A lone leucine, set between two arginines on the face of a helix, was the landmark of this site. It belonged to our target, a DpnD/PcfM family protein from Clostridium, possibly just one domain of it. Every structure and binding effect here was inferred by computation, and none was measured.

The target's sequence: MLDKEIREIKYIGSREVLNIIRDRYKKENVGLFICFNYSEKEILAINNLNCSAEVETFVDIYKATDWLKNTSNNEEQEFIVEIKELLSARVKILAKDSFEAITKACNMYKEEKVVLDYNNLLATEYVVVG

The starting design, an 87-residue minibinder: NEEEEEEEKEEMAEEFDEAQEISEEYKELLSKATPEEEEELLEEAIDKLIELADKYEEIADSEEADAFWDKVLKFVINYAKVIKKKR

That leucine was the target's Leu18, flanked by Arg15 and Arg22, with a patch of strands nearby. The binder presented its second and third helices to this surface. Each variant was built on the best design so far, which we'll call the incumbent.

## Variant 1

We began with aspartate 47 to tyrosine and aspartate 70 to alanine. Asp47, on the second helix, had no steady partner. Asp70, on the third, hydrogen-bonded to the target's Ser14 and Ser39 and made backbone hydrogen bonds along Asn37 to Ser39.

Relative to the incumbent, the changes weakened the predicted association. No reliable bound structure emerged. Alanine cannot replace a carboxylate's hydrogen bonds, making position 70 the likelier cause.

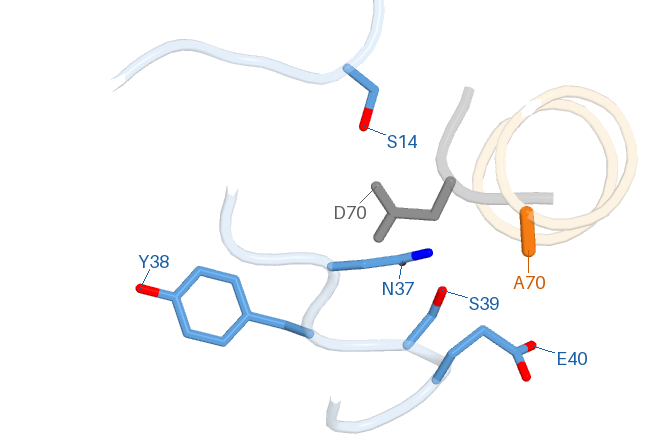
Aspartate 70 to alanine near the target's Ser14, Asn37 and Ser39, with the old side chain gray, the new one orange and target residues blue. These views use one predicted model apiece and draw its polar contacts as dashes; the text counts only contacts that most of the models share.

## Variant 2

Next came isoleucine 50 to leucine and tryptophan 69 to tyrosine. Ile50 rested on the target's Arg22, and Trp69 on its Arg15 and Leu18.

Following these changes, the complex showed improved binding in the model, and this became the incumbent. Leu50 touched the target's Leu18 as well as Arg22, while Tyr69 lay against Arg15 and hydrogen-bonded to it. The binder's Ile77 also reached the target's Leu44. Tyrosine offers an arginine both a ring and a hydroxyl, though either change could have helped.

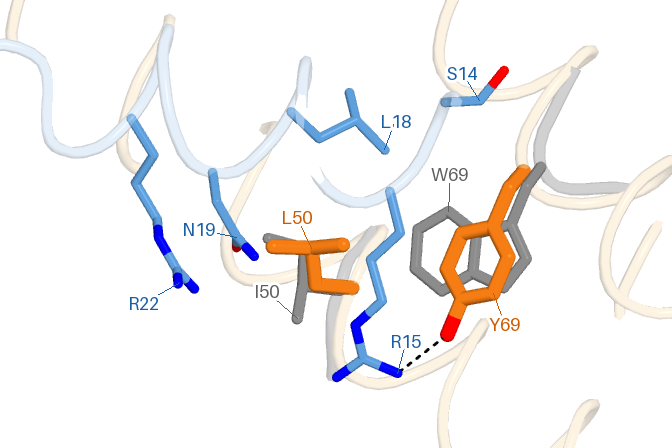
Isoleucine 50 to leucine and tryptophan 69 to tyrosine, with the target's Arg15, Leu18 and Arg22.

## Variant 3

Here we had isoleucine 46 to glycine and lysine 84 to alanine. Ile46 leaned on the target's Ile21 and Arg22, while Lys84 had no lasting contact.

Per the model, the pair probably impaired recognition severely, and the binder could not be placed with confidence. Glycine removes a hydrophobic side chain and tends to loosen a helix, so I would suspect position 46.

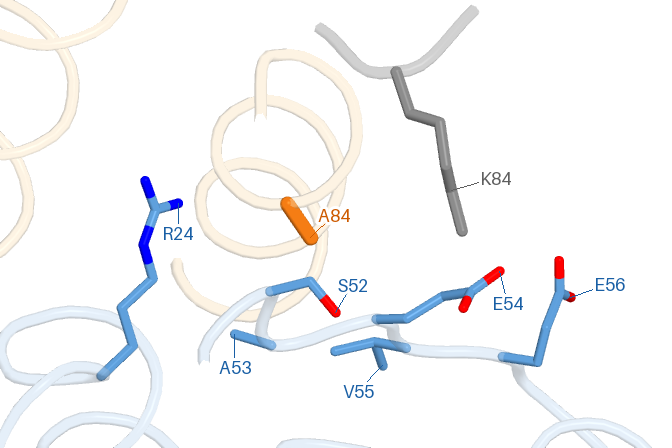
Lysine 84 to alanine, laid onto the earlier design's pose, near the target's Ala53 to Glu56.

## Variant 4

This variant combined tyrosine 69 to glutamine with valine 72 to histidine. Tyr69 held the target's Arg15, and Val72 touched its Leu18.

Carrying both, the binder was expected to attach far less firmly. Gln69 only grazed the target's Ser14 and Arg15, His72 found no partner, and the binder's Asp70 lost a hydrogen bond to the target's Ser39. Glutamine probably could not stand in for the ring against the arginine.

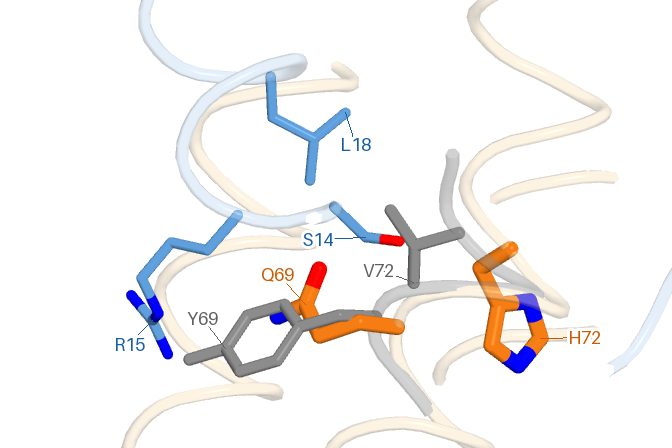
Tyrosine 69 to glutamine and valine 72 to histidine, with the target's Ser14, Arg15 and Leu18.

## Variant 5

Then came leucine 73 to phenylalanine and lysine 81 to valine, both on the third helix. Leu73 nestled among the target's Ser14, Val17, Leu18 and Leu44, and Lys81 hydrogen-bonded to its Thr57.

Against the incumbent, the predicted association was much weaker, with no dependable pose. The hollow may have been shaped for leucine, but valine also gave up the lysine's hydrogen bond.

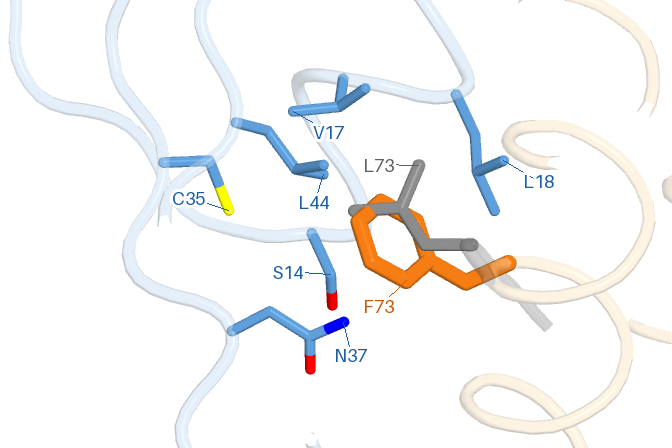
Leucine 73 to phenylalanine among the target's Ser14, Val17, Leu18 and Leu44.

## Variant 6

On the second helix, we had glutamate 43 to aspartate and glutamate 57 to tyrosine. Glu43 brushed the target's Arg22, and Glu57 formed a salt bridge with its Arg15.

Afterward, modelled binding was essentially unchanged, so the incumbent stayed. Asp43 paired with the target's Arg24, while Tyr57 made no steady contact. One salt bridge may have offset the other, or neither mattered much.

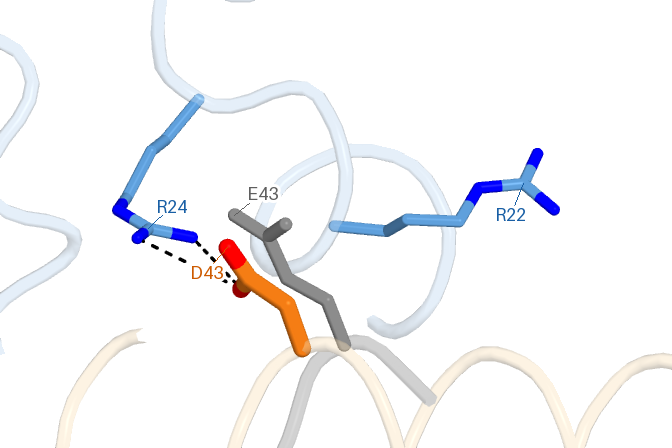
Glutamate 43 to aspartate beside the target's Arg22 and Arg24.

## Variant 7

The next pair was glutamate 43 to tyrosine and leucine 50 to alanine. Glu43 skimmed the target's Arg22, while Leu50 spanned its Leu18 and Arg22.

By the model's account, recognition probably suffered. Tyr43 lay on the target's Arg22 and hydrogen-bonded to Arg24 and the backbone of Ile21, but Ala50 kept only Arg22. The added polar contacts apparently did not repay the lost hydrophobic bulk.

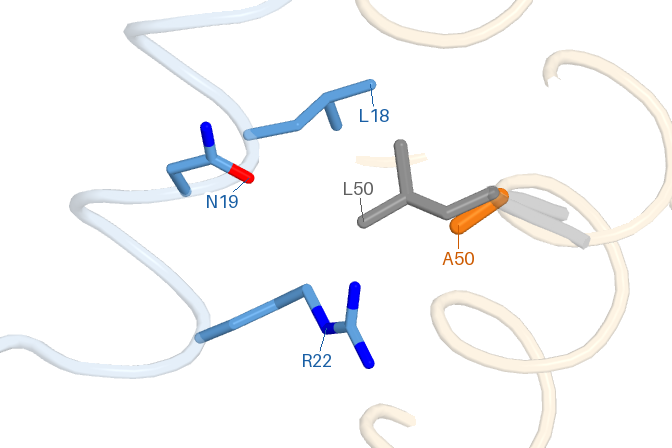
Leucine 50 to alanine, with the target's Leu18, Asn19 and Arg22.

## Variant 8

Back on the third helix came alanine 67 to leucine and aspartate 70 to proline. Ala67 just reached the target's Ser39, beside Asp70's hydrogen-bond network.

With these, the binder was predicted to hold far less firmly, and no convincing complex formed. Proline lacks the carboxylate and disrupts helices, and the leucine may have added crowding.

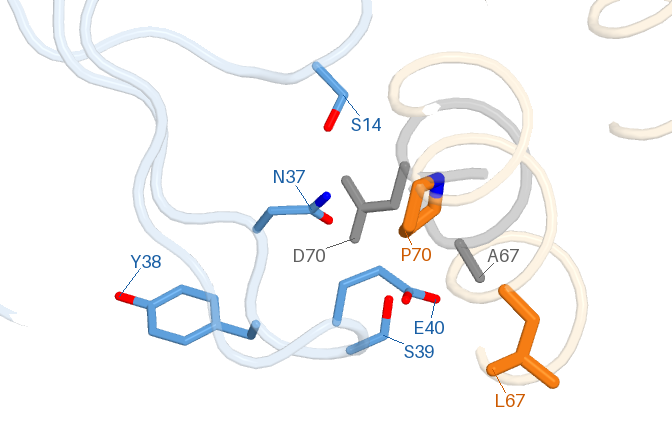
Aspartate 70 to proline and alanine 67 to leucine, near the target's Ser14 and Asn37 to Glu40.

## Variant 9

Now we had aspartate 70 to leucine and leucine 73 to isoleucine. Asp70 engaged the target's Ser14, Asn37 and Ser39, and Leu73 filled the adjoining hollow.

Compared with the incumbent, the computed association weakened sharply, leaving the pose uncertain. Leucine resembles aspartate in outline but cannot hydrogen-bond through its side chain, and isoleucine branches closer to the backbone than leucine. Either mismatch might have sufficed.

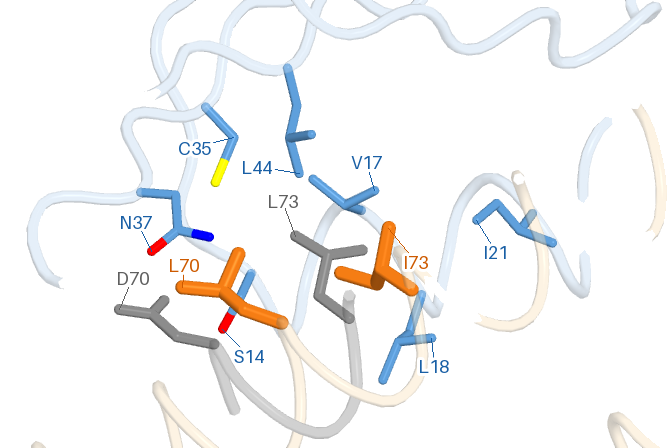
Leucine 73 to isoleucine and aspartate 70 to leucine, with the target's Ser14, Val17, Leu18, Asn37 and Leu44.

## Variant 10

This one joined glutamate 43 to valine with lysine 84 to glutamine. Glu43 hardly met the target's Arg22, and Lys84, late in the third helix, had no steady partner.

Following the changes, predicted binding improved, giving us a new incumbent. Val43 settled against the target's Arg22. Gln84 lay along its Glu54 and Val55 and hydrogen-bonded to the Val55 backbone, while the binder's Lys81 gained a salt bridge to the target's Glu56. An amide suits exposed strand backbone, and valine suits an arginine's hydrocarbon stem, so both may have contributed.

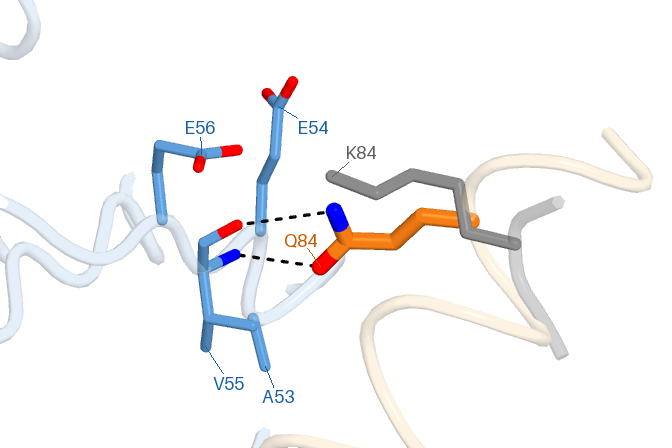
Lysine 84 to glutamine beside the target's Ala53 to Glu56.

## Variant 11

Next were lysine 71 to glutamate and leucine 73 to tyrosine. Lys71 grazed the target's Glu40, and Leu73 sat in its hollow.

The model suggested that these probably impaired recognition. Glu71 had no steady contact, and Tyr73 kept the target's Ser14 and Val17 but lost Leu18 and Leu44. The binder's Leu50 came away too. A poorly fitting ring may have shifted the binder, and extra negative charge near the target's Glu40 was unlikely to help.

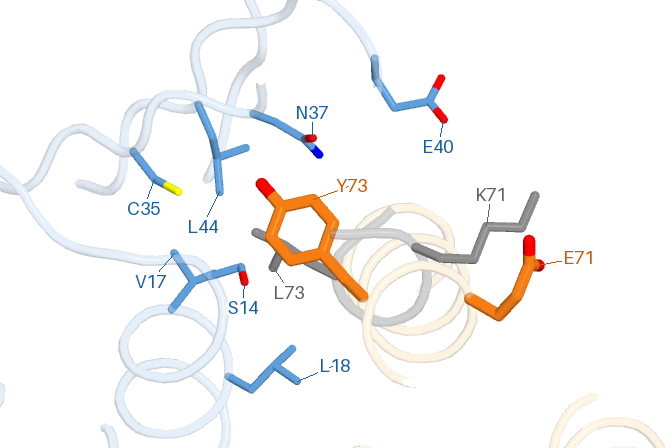
Leucine 73 to tyrosine and lysine 71 to glutamate, with the target's Ser14, Val17, Leu18, Glu40 and Leu44.

## Variant 12

We then had leucine 42 to aspartate and lysine 74 to arginine. Leu42 touched the target's Ile21, while Lys74 lay on its Glu40 and paired with Glu42.

So altered, the binder was expected to attach much less firmly. Arg74 bridged to both glutamates, but Asp42 left the target's Ile21, as did the binder's Ile46. Placing a charge beside that hydrophobic residue was the more plausible cost.

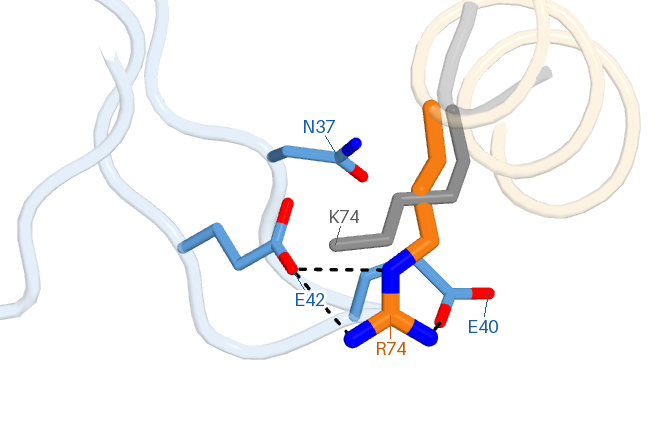
Lysine 74 to arginine, with the target's Asn37, Glu40 and Glu42.

## Variant 13

Here the changes were alanine 67 to valine and tyrosine 69 to tryptophan. Ala67 brushed the target's Ser39, and Tyr69 hydrogen-bonded to its Arg15.

Relative to the incumbent, they weakened the modelled association. Val67 still only brushed Ser39. Trp69 lay on the target's Ser14 and Leu18 instead of Arg15, and the binder's Asp70 lost its bond to Ser14. Together with variant 2, this suggested that tyrosine fitted better here.

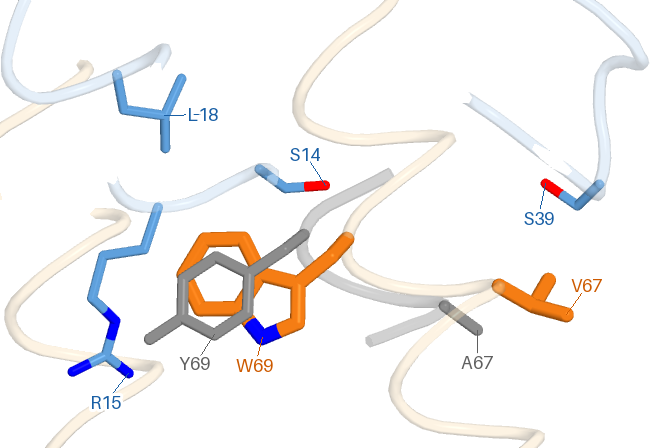
Tyrosine 69 to tryptophan and alanine 67 to valine, with the target's Ser14, Arg15, Leu18 and Ser39.

## Variant 14

This variant paired valine 72 to phenylalanine with valine 76 to alanine. Both valines touched the target's Leu18, and Val76 also reached its Ile21.

After these changes, the complex showed greatly impaired binding in the prediction. Phe72 made no lasting contact, and Ala76 retained only Leu18. The binder's Glu39 and Val43 also let go of the target's Arg24 and Arg22. Redistributing bulk probably unsettled how the helices sat.

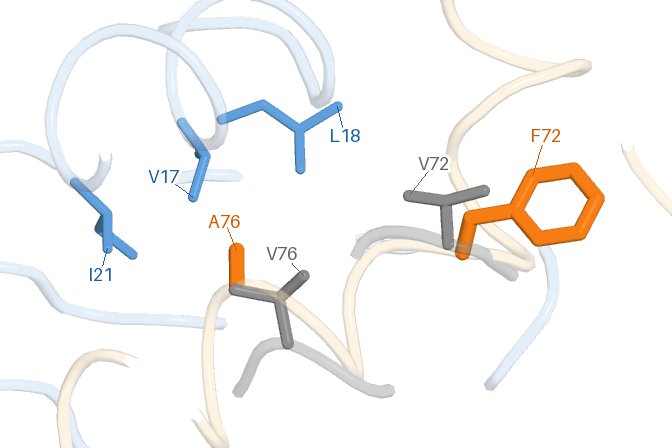
Valine 76 to alanine and valine 72 to phenylalanine, with the target's Val17, Leu18 and Ile21.

## Variant 15

Then came alanine 53 to glycine and alanine 80 to lysine. Ala53, on the second helix, grazed the target's Arg15, and Ala80, on the third, its Val55.

Per the model, the pair probably enhanced recognition, and it became the incumbent. Gly53 made no steady contact. Lys80 stretched over the target's Ala53 and Val55 and hydrogen-bonded to the backbone of Ser52, despite nearing the positive Arg24. Its reach probably helped, though glycine may also have made room, since the binder's Glu57 regained its salt bridge to the target's Arg15.

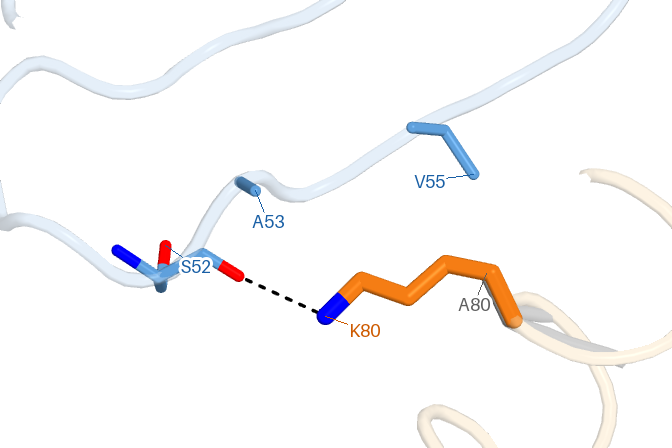
Alanine 80 to lysine, with the target's Ser52, Ala53 and Val55.

## Variant 16

Next we had lysine 9 to alanine and glutamate 39 to methionine. Lys9, on the first helix, had no steady target contact, and Glu39 paired with the target's Arg24.

Carrying these, the binder was predicted to attach about as firmly, and the incumbent remained. Ala9 stayed out of contact, while Met39 rested against the target's Arg24. Packing could apparently substitute for that salt bridge.

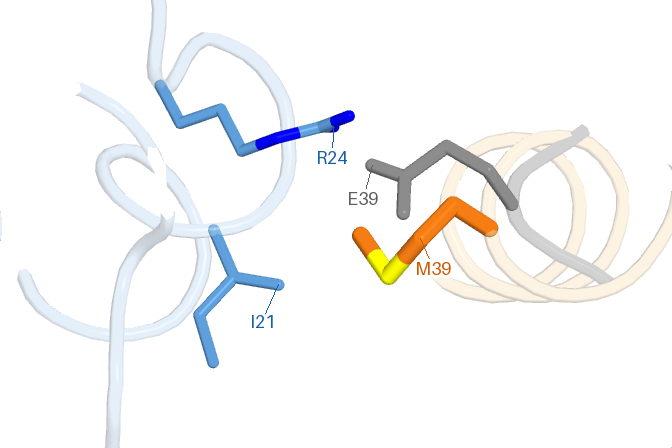
Glutamate 39 to methionine near the target's Ile21 and Arg24.

## Variant 17

The changes here were isoleucine 46 to valine and valine 72 to glutamine. Ile46 covered the target's Leu18, Ile21 and Arg22, and Val72 touched Leu18.

Against the incumbent, the computed association hardly altered, and neither change was kept. Val46 held Leu18 and Arg22, the binder's Val76 picked up the target's Ile21, and Gln72 had no partner. Val72's contact thus looked dispensable, pointing to the other changes, or to bulky rings at 72, in variants 4 and 14.

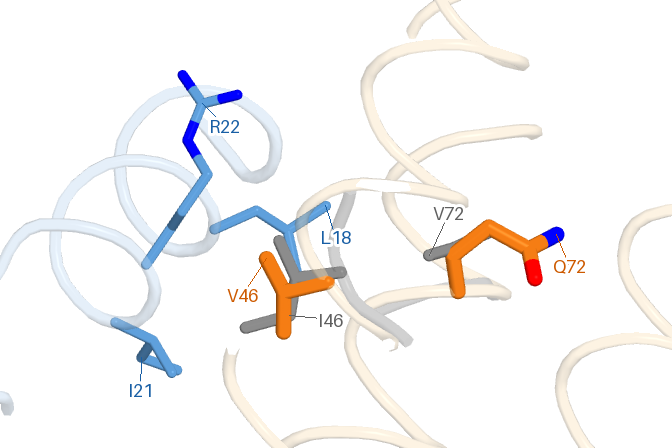
Isoleucine 46 to valine and valine 72 to glutamine, with the target's Leu18, Ile21 and Arg22.

## Variant 18

We then had glycine 53 to leucine and lysine 71 to arginine. Gly53 had no steady contact, and Lys71 skimmed the target's Glu40.

Following the changes, modelled binding was impaired. Arg71 still only skimmed Glu40. Leu53 grazed the target's Arg15 and Leu18, while the binder's Leu50 lost Arg15, so the added bulk may have displaced a useful neighbor.

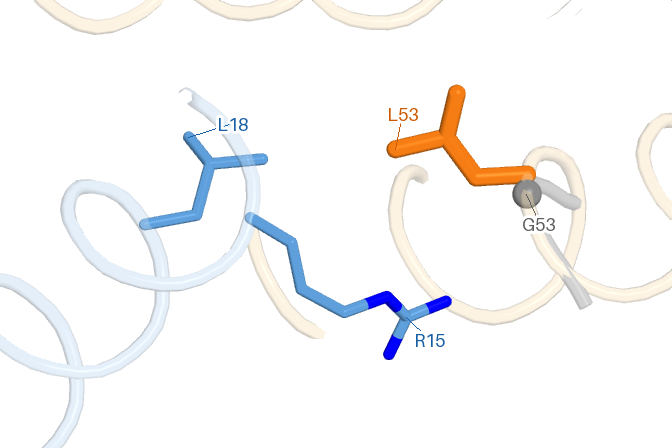
Glycine 53 to leucine, with the target's Arg15 and Leu18.

## Variant 19

This variant took leucine 50 to methionine and glutamate 57 to glutamine. Leu50 lay across the target's Arg15, Leu18 and Arg22, and Glu57 paired with Arg15.

The model indicated that recognition was probably left intact, and the incumbent stood. Met50 kept leucine's partners and added the target's Asn19, while Gln57 only brushed Arg15. Methionine seemed an adequate hydrophobic substitute, and the salt bridge again looked optional.

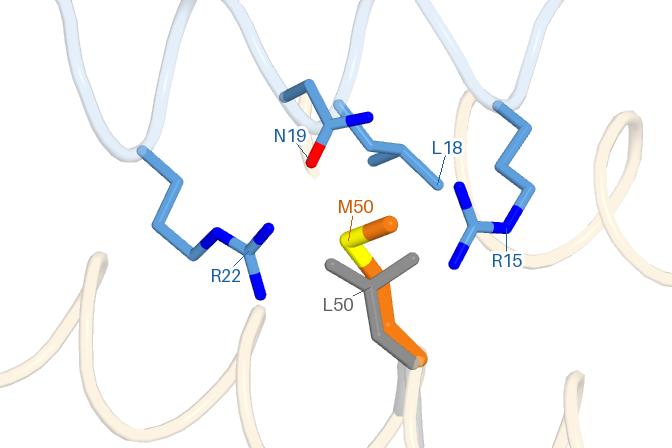
Leucine 50 to methionine, with the target's Arg15, Leu18, Asn19 and Arg22.

## What the target wanted

The overall best was variant 15, predicted to bind far better than the start, with a confidently modelled interface. It carried forward Val43, Leu50, Gly53, Tyr69, Lys80 and Gln84.

Its sequence: NEEEEEEEKEEMAEEFDEAQEISEEYKELLSKATPEEEEELLVEAIDKLLELGDKYEEIADSEEADAFYDKVLKFVINYKKVIQKKR

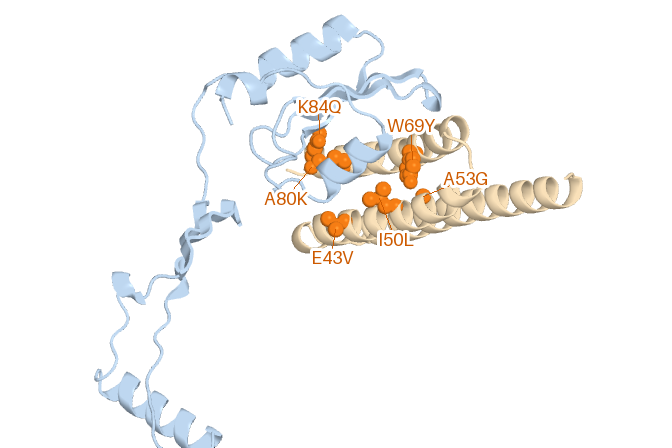
The final complex, with the target pale blue, the binder pale orange and the side chains that differ from the start as orange spheres.

Changes always came in pairs, so these lessons remained inferences. The predictions favored aliphatic cover over the target's Leu18, Ile21 and Arg22, supplied by the binder's Leu42, Val43, isoleucine or valine at 46, leucine or methionine at 50, and Val76. On the third helix they favored Tyr69 against the target's Arg15, Asp70 bonded to its Ser14 and Ser39, and Leu73 in the hollow beside its Val17 and Leu44. Every variant replacing Asp70 or Leu73 fared worse.

Farther along, they favored the binder's Lys74 facing the target's Glu42, Ile77 on its Leu44 and Val55, and long polar side chains at 80, 81 and 84 reaching its Ser52 to Thr57. The salt bridges from binder positions 39 and 57 seemed negotiable. The things to avoid, by these predictions, were a negative charge at 42, stripping back 46, 50 or 76, added bulk at 53 or 67, and rings at 72 or 73.